A phenylalanine stands out on a helical face of the target, a bacterial tRNA uridine(34) hydroxylase N-terminal domain-containing protein, where it is ringed by charged, mostly acidic side chains. An antibody Fv directed at this face was altered step by step, and each mutant was compared with the working design, the best obtained up to that point. All structures and binding effects came from computation rather than measurement.

The target sequence was: MEKQYRVLLYYQYVPIEDPETFTAEHLAFCKELGLLGRILVSAEGLNGTVSGTIEQTDKYMQALKEDPRFASMPIKIDEADGHAFKKCTSVIGMN

The starting Fv was: VH: EVQLVESGGGLVQPGGSLRLSCAASGFDFDIFRMHWVRQAPGKGLEWVAAIRAIGDKTYYADSVKGRFTISADTSKNTAYLQMNSLRAEDTAVYYCSRTTLSGLFIVWGQGTLVTVSS VL: DIQMTQSPSSLSASVGDRVTITCRASQDIRSRLAWYQQKPGKAPKLLIYSASSLYSGVPSRFSGSRSGTDFTLTISSLQPEDFATYYCQQYRSFPYTFGQGTKVEIK

Predicted starting complex, target first:
């Protein structure tokens, strides 16, 4: 059986000057796209683990790579049979 | 290769209507925010309207609210700007653009000229 | 709405000059400020994002800085291809707004 889901793991040290606004906007985008997972945001960067279908994860990766903050961010891709998470959350992390 | 091509500009009398089109290719249209930005001859840039097809959210500058309607047809990868009750001050080159998630204008069309004159 | 006040509206400069353009936001926009370059008949090009971050492919002679709601674009040594009009733009909130532009001309 071909696996129809992916789990994406990524992090980037990059300035995020307004992490509260970033978190709210990014969470809304991920929910609209249909991704589930956890995304930790701070002024020093982000760290995320999300799951979705092949199509959803392709769109998400395109959006991240077209943002100059994340254009060079490595994304680890694992195949999966279904969602690894039950909901999508984004939290502001303090470092 | 991401491309945006505007069309539908032309000469129109005050009070008239025009519909601009922005045909998109090379990306998944429904997840990005599409914008119209205009520039009157010899003047600066003015943001006009935005839409993201996913979530069906629209935004307008106060100068055009109630007269202009932005819309999208995801099956055609095309954004539209319906301009009604046109005024002389609406005369401009109209650019469509796609922003990054953060709101940066990186991809632009060539622009289409709208002239509102009697 | 957030107003962006840009100055000067024009300036004349020679190749090699240091050029400084300023932009003031009417309220706090954090660092959600971009700078664009526009040449006649062309769409704008992104130079600086997040107030001070250089966009890919932009020469290092361009730099940006922030002090509160005051933002500065600096060209350290003006080149012939830098004669253009420059705009700041806030992307903190809708409606997005641009400064009125600064035309940089050959002296």
């Amino acid at each position: 059986m071909e696996k129809q889901y992916r789990v994406l793991l990524y992090y980037q040290y990059v300035p995020i000057e307004d992490p509260e606004t970033f978190t709210a906007e990014h969470l809304a985008f991920c929910k609209e796209l249909g991704l589930l997972g956890r995304i930790l945001v701070s002024a020093e960067g982000l760290n995320g683990t999300v799951s979705g279908t092949i199509e959803q994860t392709d769109k998400y990766m395109q959006a991240l790579k077209e943002d100059p903050r994340f254009a060079s961010m490595p994304i680890k891709i694992d195949e999966a049979d279904g969602h690894a998470f039950k909901k999508c959350t984004s939290v502001i992390g303090m470092n | 290769e991401v491309q945006l091509v505007e069309s539908g500009g032309g000469l129109v009398q005050p009070g008239g209507s025009l519909r601009l089109s922005c045909a998109a290719s090379g990306f998944d249209f429904d997840i990005f925010r599409m914008h119209w930005v205009r520039q009157a001859p010899g003047k600066g840039l003015e943001w006009v309207a935005a839409i993201r097809a996913i979530g069906d959210k629209t935004y307008y500058a106060d100068s055009v609210k109630g007269r202009f309607t932005i819309s999208a047809d995801t099956s055609k990868n095309t954004a539209y700007l319906q301009m009604n009750s046109l005024r002389a001050e609406d005369t401009a080159v109209y650019y469509c653009s796609r922003t990054t998630l953060s709101g940066l204008f990186i991809v632009w069309g060539q622009g289409t000229l709208v002239t509102v004159s009697s | 709405d957030i107003q962006m006040t840009q100055s000067p509206s024009s300036l004349s400069a020679s190749v090699g000059d240091r050029v400084t353009i300023t932009c003031r936001a009417s309220q706090d926009i954090r660092s959600r400020l971009a700078w664009y370059q526009q040449k006649p008949g062309k769409a704008p090009k992104l130079l600086i994002y997040s107030a001070s971050s250089l966009y890919s492919g932009v020469p290092s002679r361009f730099s940006g800085s922030r002090s509160g709601t005051d933002f500065t674009l600096t060209i350290s040594s003006l080149q012939p291809e830098d004669f253009a009009t420059y705009y700041c733009q806030q992307y903190r909130s809708f409606p997005y707004t641009f400064g009125q532009g600064t035309k940089v001309e050959i002296k």

HC and LC denote the antibody's heavy and light chains, numbered sequentially along each sequence and not by an antibody convention. Initially, the HC loops covered the helices bearing target F29 and A63, while the LC reached the loops around target D18 and P68.

## HC L101F/LC R32E

HC L101, in CDR-H3, rested on target F29 and A63, and LC R32, in CDR-L1, formed a salt bridge with target E25. The HC L101F/LC R32E mutant was predicted to bind about as well as the starting design and was not kept. The phenylalanine reached further, to target H26, L64 and D67, while the glutamate gave up the salt bridge and lay against target E17. Added packing may have offset the lost charge pair.

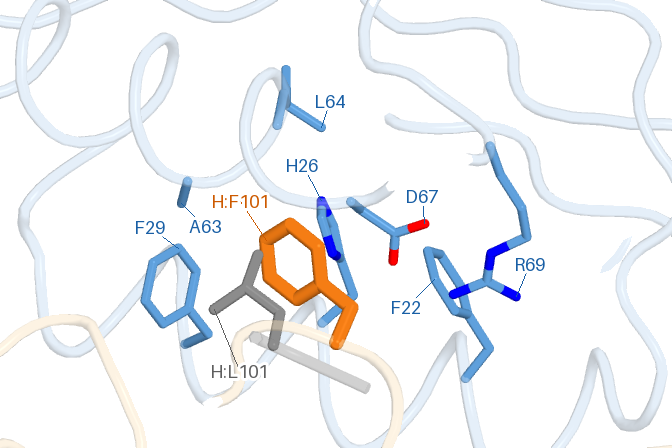
HC L101F is shown near target H26, F29, A63 and L64, with the old side chain gray, the new one orange and target residues blue. The close-ups each come from a single predicted structure, whose polar contacts are dashed; the description keeps to bonds found in a majority of the models.

## HC I54L/LC R30S

HC I54, in CDR-H2, lay against target E32 and L33, and LC R30 paired with target D18. For HC I54L/LC R30S, the computed verdict was better binding, and this became the working design. The leucine kept the same partners, while the serine stayed against target D18 and hydrogen-bonded to the backbone of target E17. The original salt bridge thus seemed dispensable, although neither change could be credited alone.

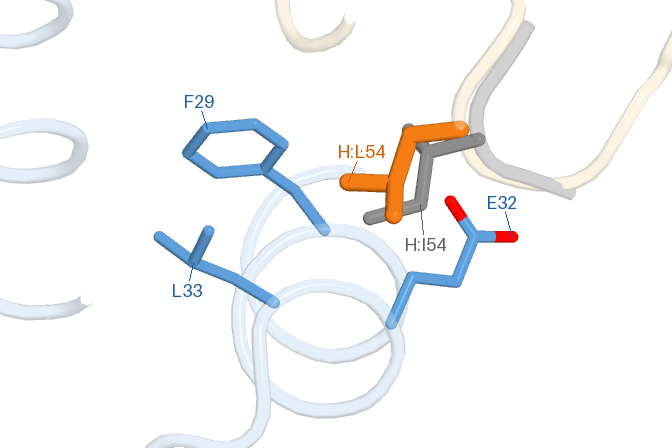
HC I54L is shown with target F29, E32 and L33.

## LC Y49M/R92L

The framework residue LC Y49 leaned on target P68, and LC R92, in CDR-L3, formed a salt bridge with target D18. Modelling suggested that LC Y49M/R92L severely hindered recognition. No reliable binding arrangement emerged, so new contacts could not be assigned. Losing an aromatic ring against proline, the remaining charge partner of target D18, or both could have been responsible.

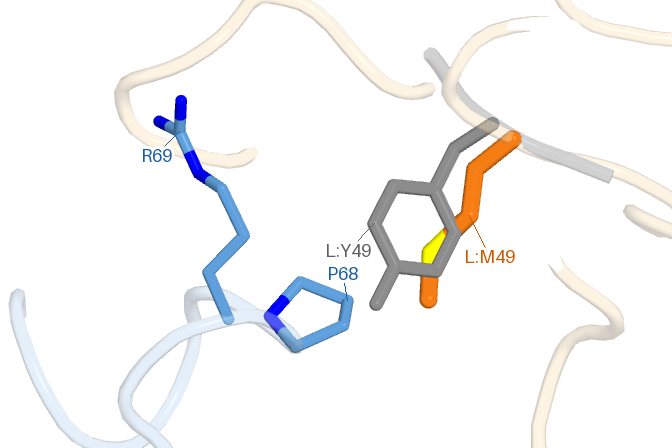
LC Y49M is shown with target P68 and R69.

## HC G55Y/LC S31L

HC G55, in CDR-H2, only grazed target E32, while LC S31, in CDR-L1, sat against target E17. With HC G55Y/LC S31L applied, predicted binding was greatly reduced. The Fv could not be placed with confidence. Both changes put bulk where a small residue had faced a glutamate, making crowding a plausible cause.

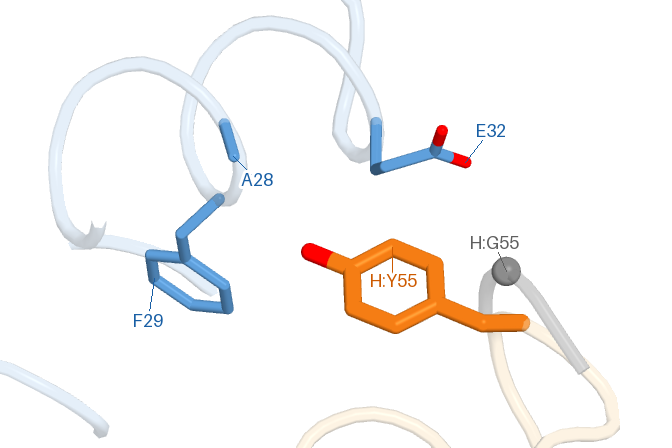
HC G55Y is shown with target A28, F29 and E32.

## HC D30I/L101W

HC D30, in CDR-H1, formed a salt bridge with target K59, and HC L101 covered target F29 and A63. The HC D30I/L101W mutant was expected to bind much like the working design, which was retained. The tryptophan extended to target F22, E25, H26, Y60 and L64 and hydrogen-bonded to target D67, but the isoleucine hardly reached target K59. HC R33 also replaced LC R32 as the charge partner of target E25. The pocket apparently accepted a large ring, with gains and losses perhaps cancelling.

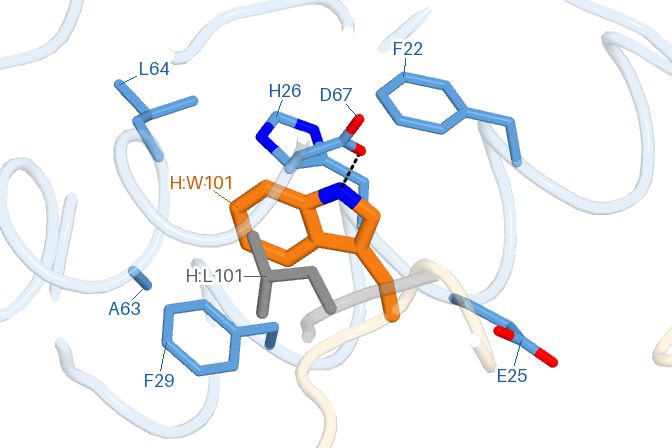
HC L101W is shown among target F22, H26, F29, A63, L64 and D67.

## HC I106E/LC S31K

HC I106, in CDR-H3, contacted target P68, and LC S31 contacted target E17. Upon HC I106E/LC S31K, the antibody lost much of its modelled affinity, and no dependable pose remained. A carboxylate would plausibly sit poorly beside target P68 and the acidic E66. Any attraction between the lysine and target E17 was evidently not enough to rescue the mutant.

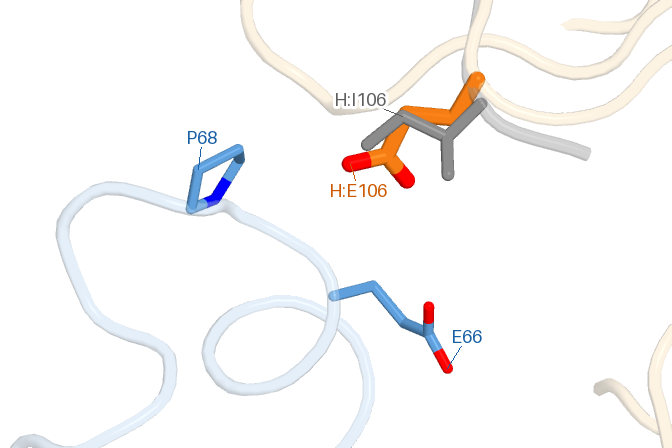
HC I106E is shown with target E66 and P68.

## HC L54N/LC Y49V

HC L54 lay on target E32 and L33, and LC Y49 on target P68. The HC L54N/LC Y49V mutant was predicted to bind far worse, with its position on the target left uncertain. Asparagine put a polar group at a partly hydrophobic patch, and valine removed the ring beside the proline. Either could have weakened the packing.

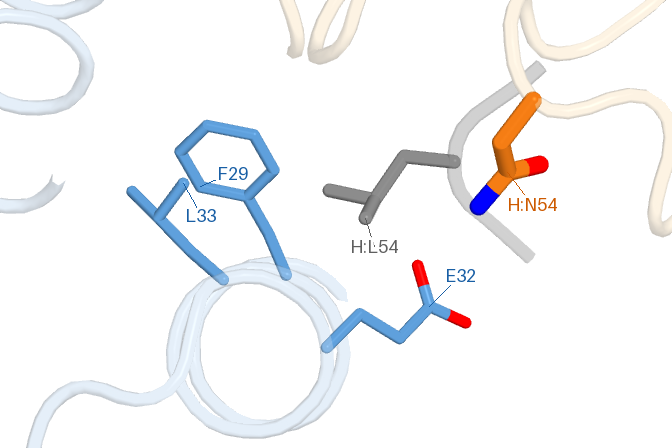
HC L54N is shown with target F29, E32 and L33, the mutant laid onto the earlier design's pose.

## HC F27Q/L101S

HC F27, in CDR-H1, made only glancing contact with target Q62, whereas HC L101 sat on target F29 and A63. For HC F27Q/L101S, the prediction was much weaker binding, without a trustworthy pose. Serine probably left bare the hydrophobic surface that leucine, phenylalanine and tryptophan had each covered. Losing HC F27 may also have unsettled its loop.

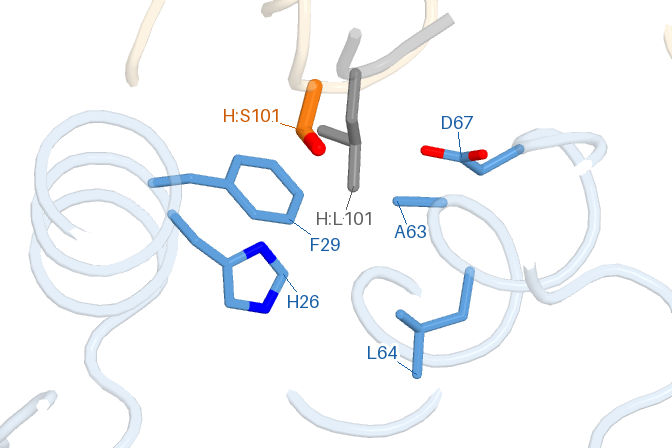
HC L101S is shown with target H26, F29, A63, L64 and D67.

## HC G55Y

HC G55, at the fringe of target E32, was next changed alone. Modelling suggested that HC G55Y hindered recognition. The tyrosine lay against target E32 and hydrogen-bonded to the backbone of target A28 and F29, but the salt bridge from HC R52 to target E32 disappeared, probably a poor exchange. The decline was milder than with HC G55Y/LC S31L, implying that LC S31L had added to that earlier loss.

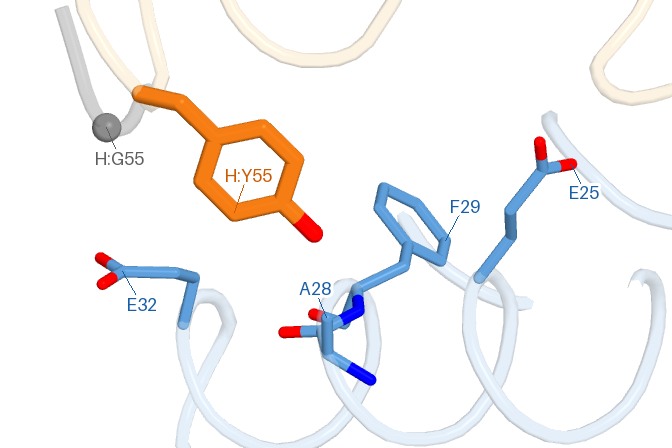
HC G55Y is shown with target E25, A28, F29 and E32.

## HC D28S/I106L

HC D28, in CDR-H1, rested on target K59 and hydrogen-bonded through its backbone to target Q62, while HC I106 touched target P68. With HC D28S/I106L applied, predicted binding was enhanced, and both changes were carried forward. The serine preserved the aspartate's contacts and added a hydrogen bond to target Q62; the leucine merely brushed target E66 and P68. The new bond offered a possible explanation, though the changes were not separated.

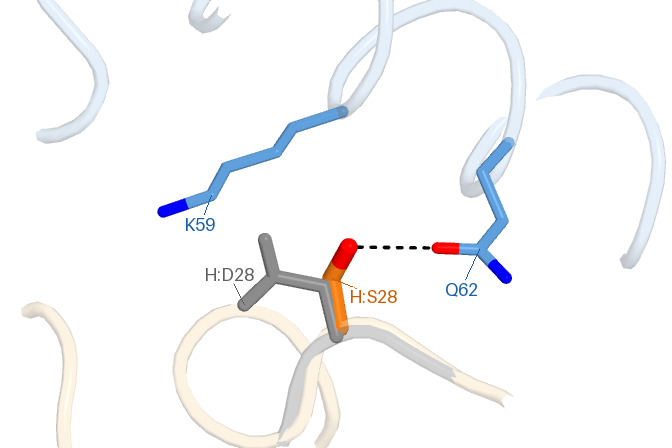
HC D28S is shown with target K59 and Q62.

## HC I31L/LC S31L

HC I31, in CDR-H1, contacted target F29 and K59, and LC S31 lay against target E17. The HC I31L/LC S31L mutant was expected to bind far more loosely than the working design. Both leucines kept the old partners, and HC L31 also reached target L33, but HC S28 and F32 lost their hold on target Q62. A shift in CDR-H1 may have been responsible, although LC S31L was already suspect.

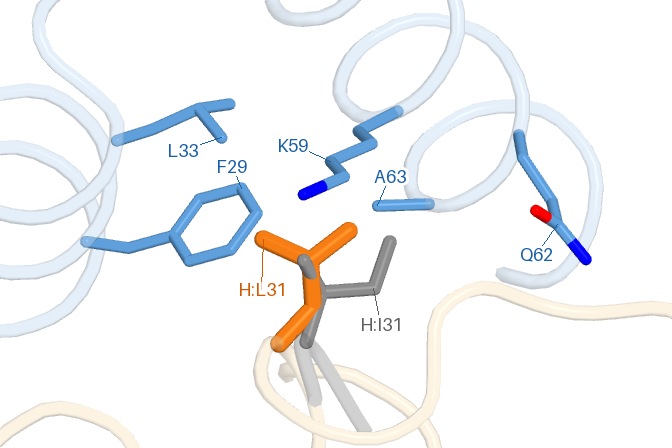
HC I31L is shown with target F29, L33, K59, Q62 and A63.

## HC F32T

HC F32, in CDR-H1, spanned target Q62, A63 and E66. Upon HC F32T, the antibody lost a large part of its modelled affinity. The threonine made no lasting contact, and the hydrogen bonds from HC S28 to target Q62 vanished. The ring therefore seemed both to cover the helix and to position its own loop.

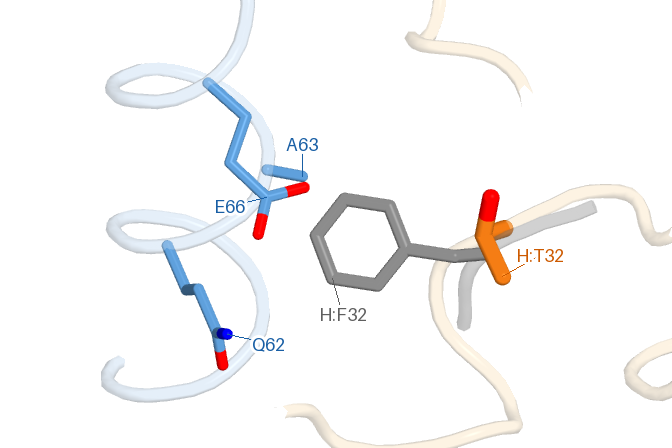
HC F32T is shown with target Q62, A63 and E66.

## HC K57E

HC K57, in CDR-H2, had no persistent contact with the target. The HC K57E mutant was predicted to bind better and became the working design. The glutamate made no stable contact either, and a few interactions elsewhere with target D67 and E17 lapsed. The contacts did not explain the gain.

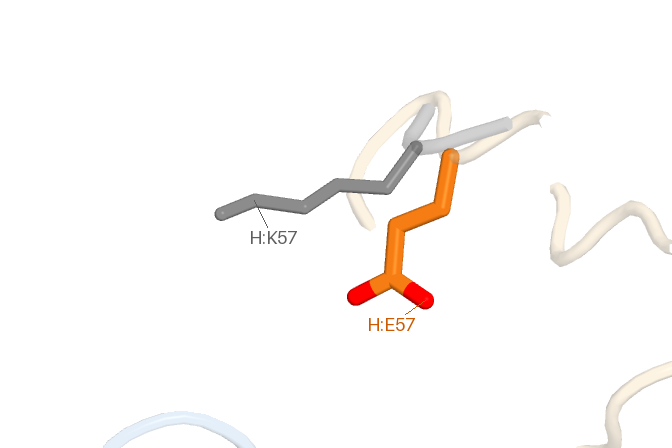
HC K57E is shown with no target residue close enough to be drawn.

## HC S28Y/LC S31G

HC S28 touched target K59 and hydrogen-bonded to target Q62, while LC S31 contacted target E17. For HC S28Y/LC S31G, the computed verdict was stronger binding, and both changes were adopted. The tyrosine lay across target D58, K59 and Q62 and kept the backbone hydrogen bond. The glycine scarcely met target E17, but LC R32 now lay against that residue, and LC S30 against target D18. Broader helix coverage, a closer fit of CDR-L1, or both may have helped.

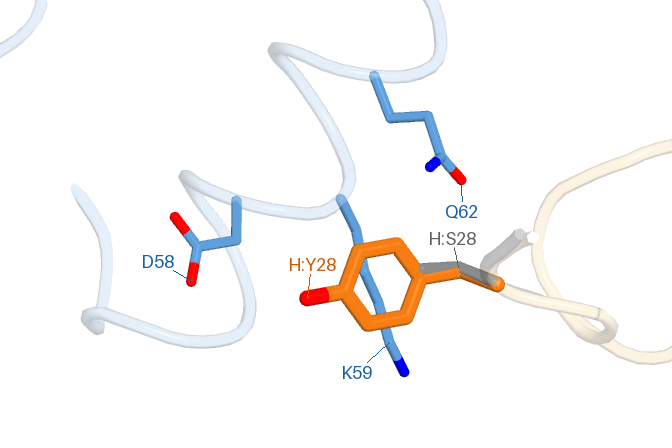
HC S28Y is shown with target D58, K59 and Q62.

## HC F32Y/L54F

HC F32 covered target Q62, A63 and E66, and HC L54 now contacted target F29 as well as E32 and L33. Modelling suggested that HC F32Y/L54F impaired recognition. The tyrosine added hydrogen bonds to target Q62 and E66, while the phenylalanine failed to keep the contact with target F29. The new bonds may not have repaid the cost of burying a hydroxyl, or the ring at HC position 54 may have fitted less well.

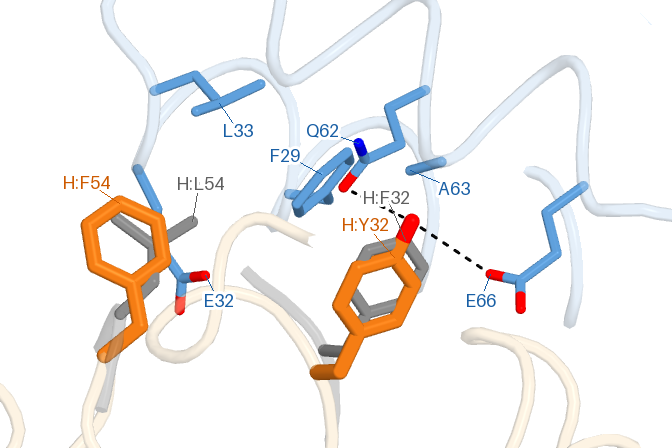
HC F32Y/L54F is shown with target F29, E32, L33, Q62, A63 and E66.

## HC G55L/LC Y49H

HC G55 skimmed target E32, and LC Y49 rested on target P68. With HC G55L/LC Y49H applied, predicted binding was reduced. The histidine stayed on the proline and the leucine met target E32, but HC R52 again lost its salt bridge. The parallel with HC G55Y suggested that bulk here displaced that pairing, although the histidine could have contributed.

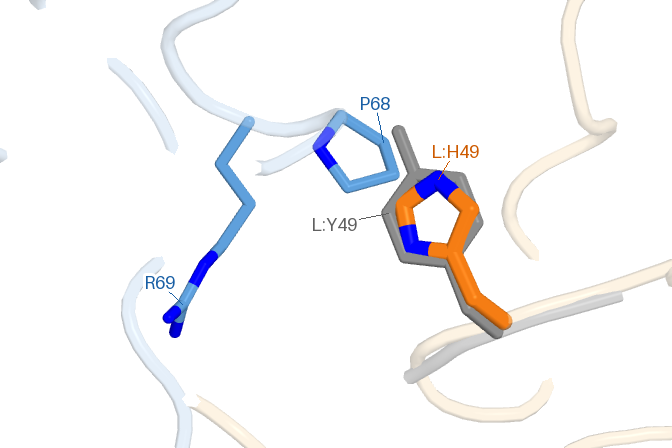
LC Y49H is shown with target P68 and R69.

## HC R52Y/L104P

HC R52, in CDR-H2, paired with target E32, and HC L104, in CDR-H3, contacted target P68. The HC R52Y/L104P mutant was expected to bind more loosely than the working design. The tyrosine hydrogen-bonded to target E32 and lay against it, while the proline fell out of contact. A new hydrogen bond from HC S102 to target R69 apparently did not make up for the lost charge pair and packing.

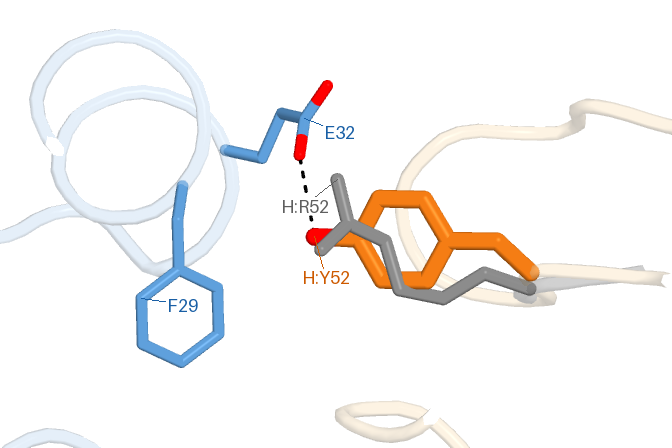
HC R52Y is shown with target F29 and E32.

## HC T100D

HC T100, in CDR-H3, lay at the edge of target E66, D67 and P68. Upon HC T100D, the antibody roughly retained its modelled affinity, and the change was not adopted. The aspartate settled against target D67, and HC L106 moved onto target P68. Closer packing may have balanced the repulsion between like charges.

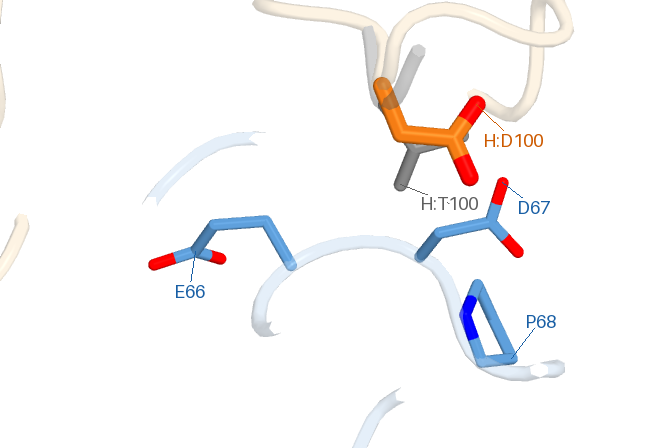
HC T100D is shown with target E66, D67 and P68.

## What the target wanted

The best design carried HC D28Y/I54L/K57E/I106L and LC R30S/S31G. It was predicted to bind far better than the starting Fv, with a confidently modelled interface.

Its sequence was: VH: EVQLVESGGGLVQPGGSLRLSCAASGFYFDIFRMHWVRQAPGKGLEWVAAIRALGDETYYADSVKGRFTISADTSKNTAYLQMNSLRAEDTAVYYCSRTTLSGLFLVWGQGTLVTVSS VL: DIQMTQSPSSLSASVGDRVTITCRASQDISGRLAWYQQKPGKAPKLLIYSASSLYSGVPSRFSGSRSGTDFTLTISSLQPEDFATYYCQQYRSFPYTFGQGTKVEIK

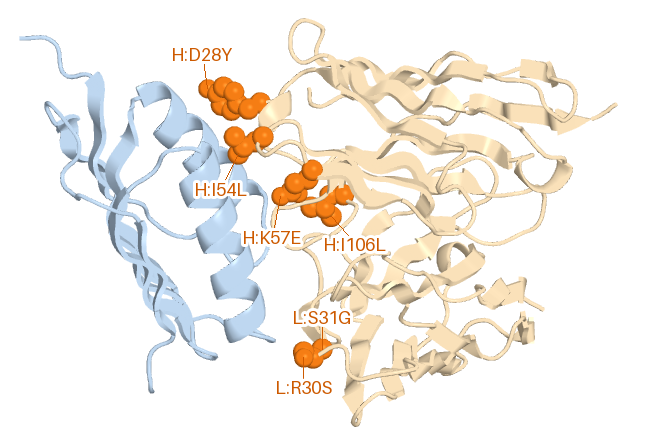
The final complex is shown with the target pale blue, the antibody pale orange and side chains that differ from the start as orange spheres.

The predictions favored hydrophobic coverage of the helices around target F29 and A63, supplied by HC I31, F32, L54 and L101. The phenylalanine at HC position 32 had the clearest individual support, while HC position 101 appeared to accept leucine or a larger aromatic. HC Y28 extended the coverage to target D58, K59 and Q62, and LC Y49, LC Y55 and HC L104 enclosed target P68.

At the rim, the favored design paired HC R52 with target E32, HC R98 with target E66, HC D30 with target K59, LC R32 with target E25 and LC R92 with target D18. Every mutant that lost the HC R52 pairing was predicted to bind worse. Charge matching was an incomplete guide, however, since LC R30 proved replaceable and HC E57 was favored despite ending up near target E32.

The predictions also favored glycine at HC position 55 and glycine or serine at LC position 31. They argued against bulk at those positions and against shrinking HC F32. Less directly, because the changes came in pairs, they discouraged replacing LC Y49 or placing polar side chains at HC positions 54, 101 and 106.